Student: The target is a putative NTP-binding protein with a STAS domain, from Gammaproteobacteria: MSGLNIIDKGAGHYLVEGDLTFATIDKQTVKSLSFLTAYKEITLDLGQVRNTDSAGLALMIEWIKYCRAKRTLLRFSNVPKQLLSMARLSGFDQDAHFAVHLG

The starting binder is this nanobody: QVQLQESGGGLVQAGGSLRLSCAASGSTFNIAVMGWYRQAPGKQRELVAHSIPPSIRIYADSVKGRFTISRDNAKNTVYLQMNSLKPEDTAVYYCNAIRLGRGGEEYPYWGQGTQVTVSS

The two are predicted to dock like this:
Amino acid sequence: MSGLNIIDKGAGHYLVEGDLTFATIDKQTVKSLSFLTAYKEITLDLGQVRNTDSAGLALMIEWIKYCRAKRTLLRFSNVPKQLLSMARLSGFDQDAHFAVHLG
Amino acid sequence: QVQLQESGGGLVQAGGSLRLSCAASGSTFNIAVMGWYRQAPGKQRELVAHSIPPSIRIYADSVKGRFTISRDNAKNTVYLQMNSLKPEDTAVYYCNAIRLGRGGEEYPYWGQGTQVTVSS
């Protein structure tokens, strides 16, 4: 099924499955971020993301901005190489959320 | 300004299915997130599922693969299809909606709850 599922595994660990793309993300998506305040520390595991594009990177940036404003510690794990490449090309290669994966 | 009405709760045997519905009325054009929480006796209220348009869904791990959230935009209604029910799913299920204000403020709304009881 197309779409994106986010599974709350408990203790701040979320599994992100499916498509992180223009097809699953719109203006309302970037405004609906309160799930990121359910825990003091959050890890978003992107290992089951099948497809992604620049909308996916934009949403990750919005997640980072929101968590910073709410003082929630946010980490990504298993970030697809395509997203890391886009982050580098877009000038985010020195941002800690991406830099740990670019080694 | 948003009223939420749940329905579809009841008693079911383990392995059975139920479909919960929650209809929103009032100022519904600004509702961004709809979903379900549950609370069992003696436990904290916990997220079951949220629907975030256009196609993002959040699920608790305990219900992944058994429960499906869906939304009928024409009716301002969210559904929770609950399959393969277990006694541990017994709880009061609360509809939740988040309305966005013009300045981006998030206003949560809650239904009164519907009892789901799963017998063994």
């Amino acid at each position: 099924m197309s779409g994106l599922n986010i599974i709350d595994k408990g203790a701040g660990h979320y599994l992100v499955e499916g498509d992180l793309t223009f097809a699953t993300i719109d203006k309302q998506t970037v405004k609906s971020l309160s799930f990121l305040t359910a825990y003091k520390e959050i890890t978003l595991d992107l290992g089951q993301v099948r497809n992604t594009d620049s909308a996916g990177l934009a949403l990750m940036i919005e997640w980072i901005k929101y968590c910073r404003a709410k003082r929630t510690l946010l980490r990504f794990s298993n970030v697809p190489k395509q997203l890391l490449s886009m982050a580098r090309l877009s000038g985010f290669d020195q941002d800690a959320h991406f830099a740990v994966h670019l080694g | 300004q948003v009223q939420l009405q749940e329905s579809g709760g009841g008693l079911v045997q383990a392995g059975g299915s139920l479909r919960l519905s929650c209809a929103a009325s009032g100022s519904t054009f600004n509702i961004a997130v709809m979903g379900w929480y549950r609370q069992a006796p003696g436990k904290q209220r916990e997220l079951v599922a949220h629907s975030i348009p256009p196609s993002i869904r959040i699920y608790a791990d305990s219900v992944k693969g058994r429960f499906t959230i869906s939304r009928d935009n024409a009716k301002n209604t969210v559904y929770l299809q609950m399959n393969s029910l277990k006694p541990e799913d017994t709880a009061v299920y609360y509809c939740n909606a988040i309305r966005l204000g013009r300045g981006g403020e998030e206003y949560p709304y809650w239904g009164q709850g519907t009892q789901v009881t799963v017998s063994s």

How does it sit?

Tutor: All structures and binding effects here are computed predictions, not measurements. Numbering is sequential along each chain, not an antibody scheme. Binder residues 55 to 61 run along a target strand, pairing backbones with its Leu4, Ile6 and Asp8. The binder's framework residues Asp61 and Lys64 form salt bridges with target Lys9 and Glu17, and its CDR3 reaches target Lys31 and Ser34. This design is our first template, the best so far on which each variant is built.

Student: Does I56H, in CDR2, weaken binding?

Tutor: Yes, greatly, in the prediction. Ile56 rests against target Leu4, Ile6 and Thr29, whereas the variant has no reliable placement. A polar ring probably suits this largely greasy patch poorly.

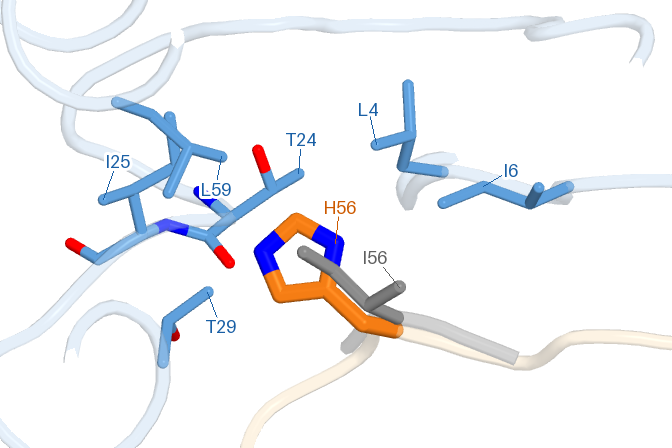
I56H overlaid on the template's pose near target Leu4, Ile6 and Thr29, with the old side chain gray, the new one orange and target residues blue. Here and below, any dashes link polar atoms that lie close in one sampled model; some don't hold up in repeat predictions, and the text doesn't count them.

Student: Is the binder worse than the template after I52Q, P54Y and E106V?

Tutor: Yes, it is predicted to bind far worse, with no dependable pose. In the template, Ile52 meets target Thr29 and Ser32, Pro54 lies against target residues 24 to 26, and Glu106 in CDR3 touches target Ser34. Any of the three mutations could be responsible.

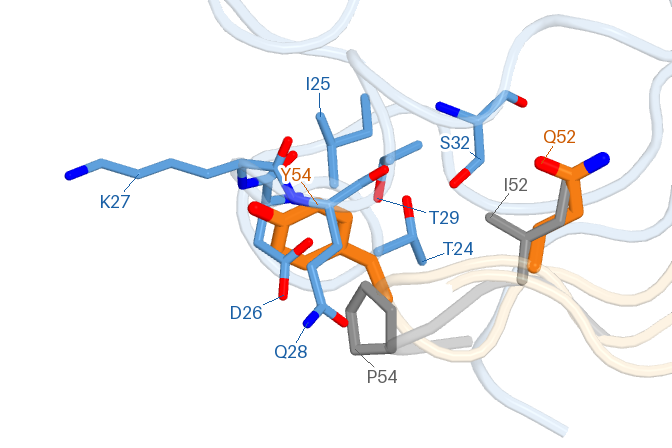
P54Y and I52Q overlaid on the template's pose near target Thr24, Asp26, Thr29 and Ser32.

Student: Would ordering I52V, S55V and E106F give me a better binder?

Tutor: No, expect a much worse one. It does not dock convincingly. Besides changing residues 52 and 106, it replaces Ser55, which pairs backbones with target Leu4 and touches Thr24. This variant cannot separate their effects.

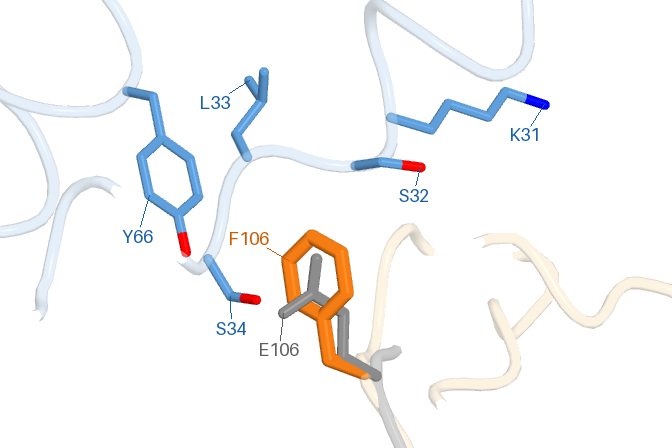
E106F overlaid on the template's pose near target Lys31, Ser34 and Tyr66.

Student: Is E106L alone an upgrade?

Tutor: No, it is a large predicted downgrade, and the pose becomes uncertain. Glu106 sits by target Ser34, so I infer that this spot prefers a side chain able to accept hydrogen bonds.

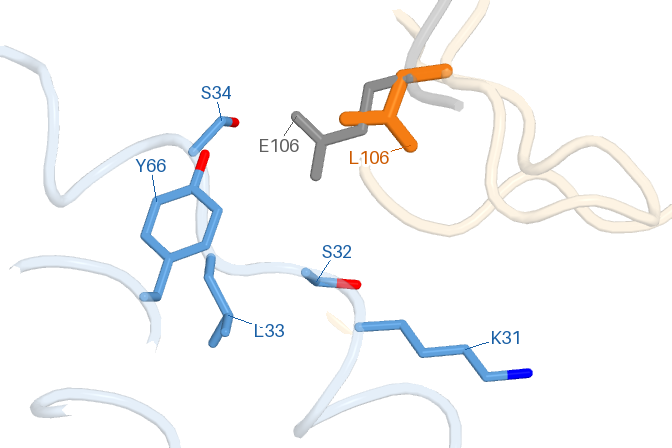
E106L overlaid on the template's pose near target Ser32, Leu33 and Ser34.

Student: What does S55L do to affinity?

Tutor: It sharply lowers predicted affinity and leaves no trustworthy pose. Serine is small and polar, and leucine may crowd target Thr24 where the backbone pairing begins.

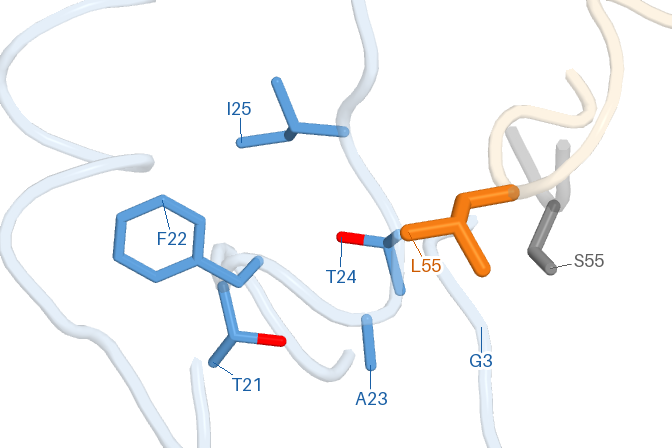
S55L overlaid on the template's pose near target Gly3, Ala23 and Thr24.

Student: Do P53Q, I56W and E106T together weaken binding?

Tutor: Yes, severely, according to the model, which finds no convincing placement. Pro53 makes a backbone hydrogen bond to target Thr29 in the template, and tryptophan may be too bulky beside target Leu4. With Glu106 also replaced, the cause stays open.

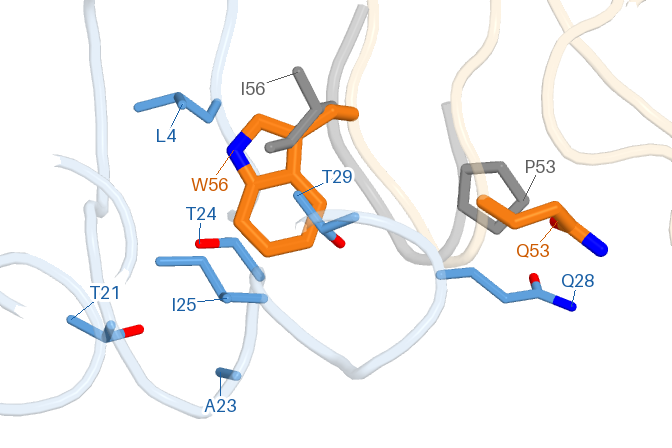
I56W and P53Q overlaid on the template's pose near target Leu4, Gln28 and Thr29.

Student: Is the binder worse after S55V alone?

Tutor: Yes, predicted binding is far worse, again without a reliable pose. Both valine and leucine do badly here, suggesting that the spot by target Leu4 and Thr24 needs serine's small size or its polarity.

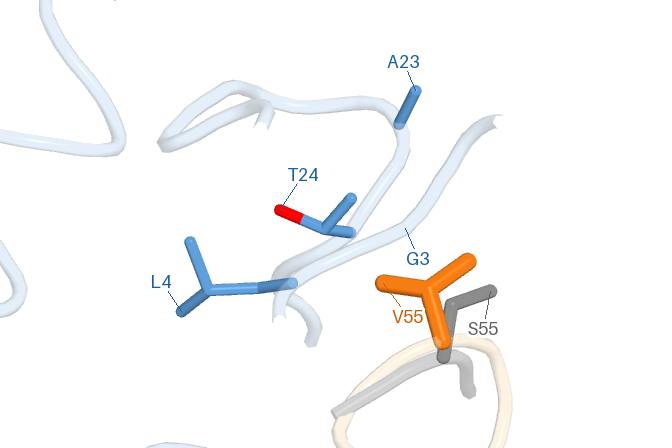
S55V overlaid on the template's pose near target Leu4 and Thr24.

Student: Would ordering I56V give me a better binder?

Tutor: Yes, it is predicted to be better, and it becomes the template. Val56 still packs against target Leu4 but gives up Ile6 and Thr29. Lost contacts do not explain a gain, though a smaller nonpolar side chain may let the paired strands settle more comfortably.

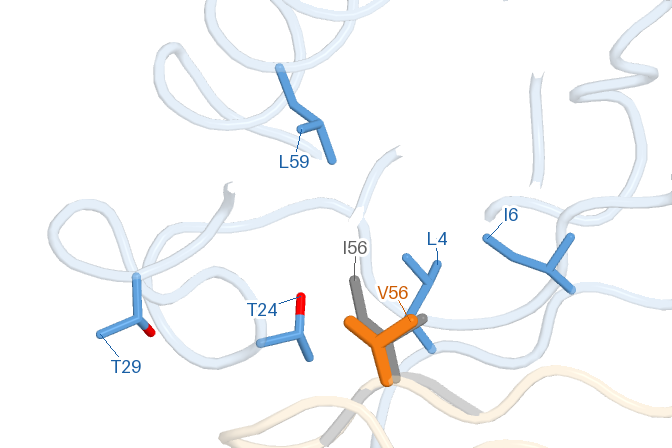
I56V near target Leu4, Ile6 and Thr29.

Student: Is P53I an upgrade on that?

Tutor: No, it is a predicted downgrade. Pro53 only grazes target Asp26 in this template, while isoleucine packs against Gln28 and makes a backbone hydrogen bond to Thr29. Perhaps proline's shaping of the loop matters more than those contacts.

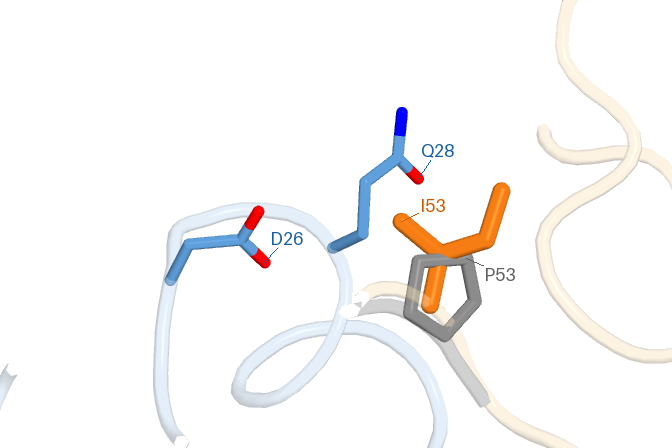
P53I near target Asp26 and Gln28.

Student: What does R57N do to affinity?

Tutor: It lowers the computed affinity. Backbone pairing with target Leu4 and Ile6 survives, and binder Tyr59 now touches target Asn5. But arginine's hydrogen bonds to Asn5 and to the target's Ser2 backbone are gone, probably because asparagine is too short.

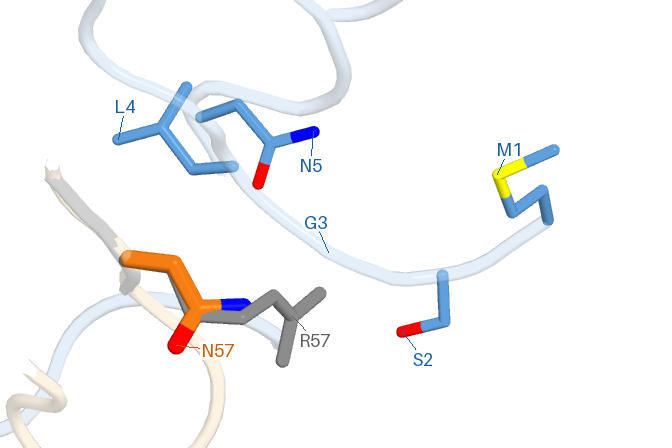
R57N near target Ser2, Leu4 and Asn5.

Student: Do V56I, I98V and L100V weaken binding?

Tutor: Yes, in the prediction. Ile56 adds target Ile6 and Thr24 to the Leu4 contact. In CDR3, residue 98 loses its faint touch on target Ser34, and residue 100 now just brushes target Lys31. The result fits the earlier preference for Val56, but the shortened CDR3 side chains could contribute.

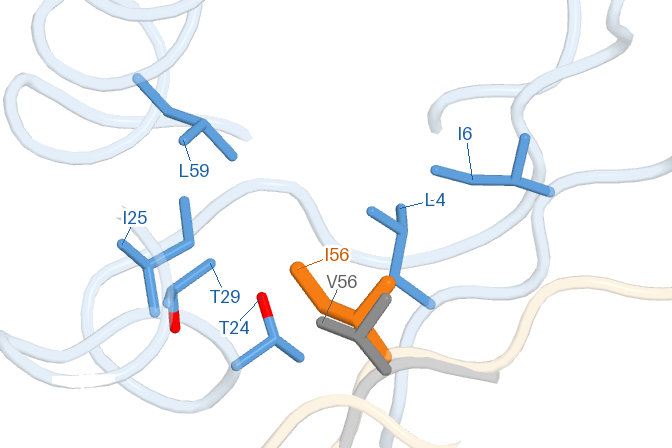
V56I near target Leu4, Ile6 and Thr24.

Student: Is the binder worse after R102D, in CDR3?

Tutor: No, it is predicted to bind better, and the mutation joins the template. Neither residue holds a steady contact with the target, so contacts offer no explanation. Reversing the charge might help near target Lys31, but that is a guess.

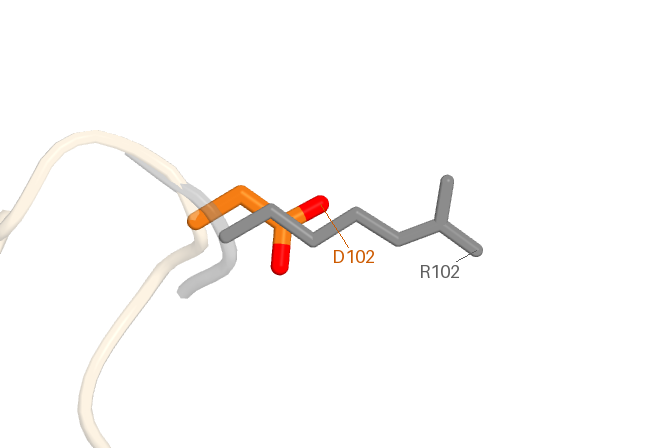
R102D, with no target residue close enough to be drawn.

Student: Would ordering P54E give me a better binder?

Tutor: No, the prediction is a far worse one. Proline's packing against target Thr24, Ile25 and Asp26 gives way to a backbone hydrogen bond to Asp26. Binder Ile52 picks up target Gln28, but Pro53 loses its bond to target Thr29. A flexible acid beside an aspartate may both repel it and loosen the turn.

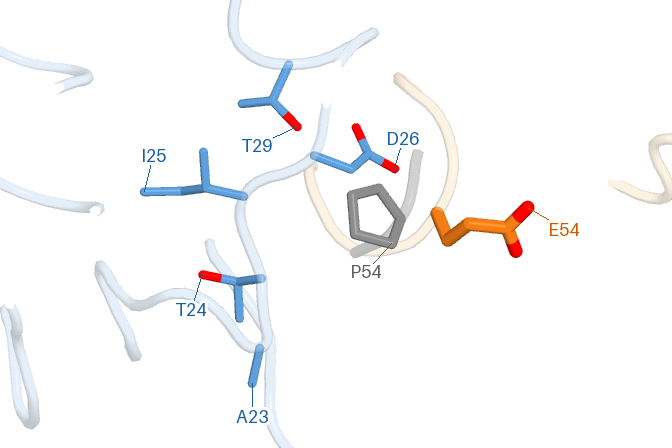
P54E near target Thr24, Ile25 and Asp26.

Student: Is Y59E an upgrade?

Tutor: No, the model makes it a downgrade. Glutamate keeps the backbone bonds to target Ile6 and Asp8, still touches Ile7, and adds packing and a hydrogen bond with Asn5. However, binder Pro54 loses target Ile25, and Ser55 loses target Thr24. The local gain may come at the expense of the loop's fit.

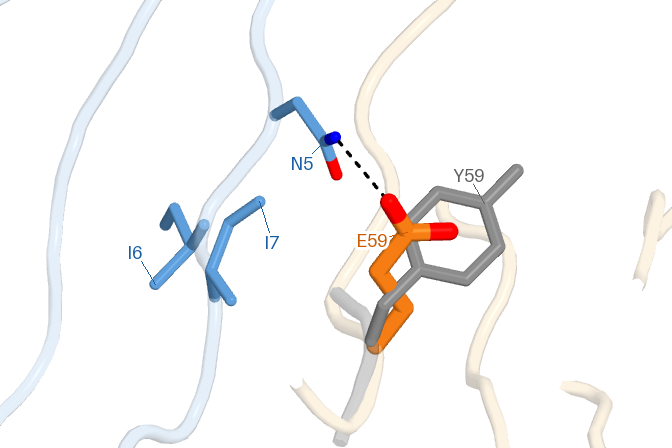
Y59E near target Asn5, Ile6 and Ile7.

Student: What do F29S, Y59T and E105G do to affinity?

Tutor: They raise predicted affinity greatly, and all three enter the template. Thr59 keeps the backbone bonds but drops the packing on target Ile7, and threonine generally suits strands. Binder residues 29, in CDR1, and 105, in CDR3, have no steady target contact before or after. Binder Ser55 loses target Thr24, yet Leu100 gains target Gln28, and Glu106 gains target Ser32 and a hydrogen bond to the Leu33 backbone. CDR3 seems to seat better, though no single mutation can be credited.

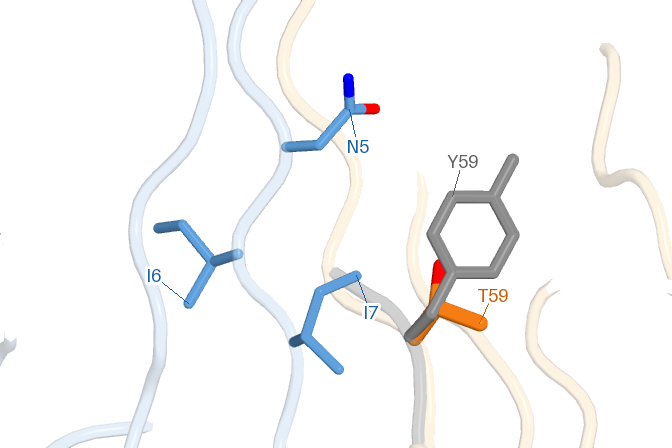
Y59T near target Asn5, Ile6 and Ile7.

Student: Do I52P, T59Y and L100F weaken binding?

Tutor: Yes, predicted binding falls steeply, and no credible pose remains. In the template, Ile52 touches target Ser32, Thr59 pairs with the target strand, and Leu100 meets target Gln28 and Lys31. Earlier templates dock with Tyr59, so I suspect a distorting proline or a bulky phenylalanine, but neither is isolated.

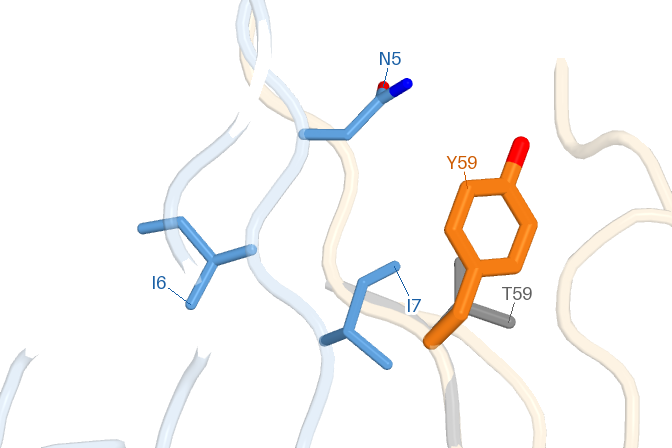
T59Y overlaid on the template's pose near target Asn5, Ile6 and Ile7.

Student: Which design is best overall?

Tutor: The one carrying F29S, I56V, Y59T, R102D and E105G. Its modelled interface is confident, and it is predicted to bind far better than the start: QVQLQESGGGLVQAGGSLRLSCAASGSTSNIAVMGWYRQAPGKQRELVAHSIPPSVRITADSVKGRFTISRDNAKNTVYLQMNSLKPEDTAVYYCNAIRLGDGGGEYPYWGQGTQVTVSS

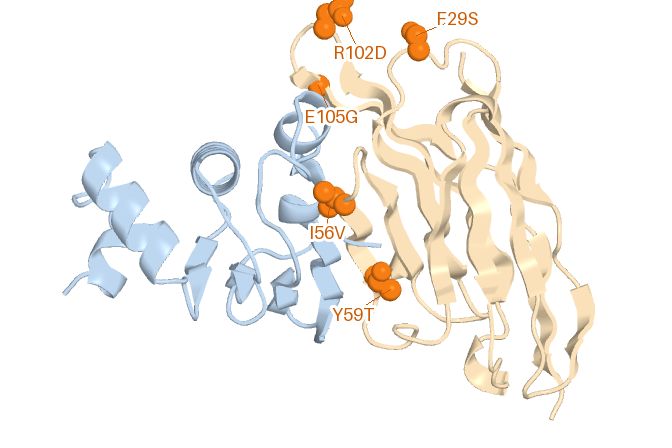
The whole final complex, with the target pale blue, the binder pale orange and side chains that differ from the start as orange spheres.

Student: So what does this target want from a binder?

Tutor: The predictions favor backbone pairing along target Leu4 to Asp8, with small, polar Ser55, compact, nonpolar Val56 and long, hydrogen-bonding Arg57. Binder Ile58 packs against target Ile6 and Phe35, while Asp61 and Lys64 supply salt bridges, though these three go untested. Prolines at 53 and 54 suit the target's stretch from Thr24 to Thr29. In CDR3, the best design sets Leu100 against target Gln28 and Lys31, and Glu106 hydrogen-bonds to target Leu33 and Ser34. Asp102 is favored, as are the binder's Ser29, Thr59 and Gly105 as a set.

The predictions argue against larger greasy side chains at 55, histidine at 56, a short one at 57, glutamate at 54 or 59, leucine at 106, and replacing either proline. They also warn against choosing a mutation just because it adds contacts.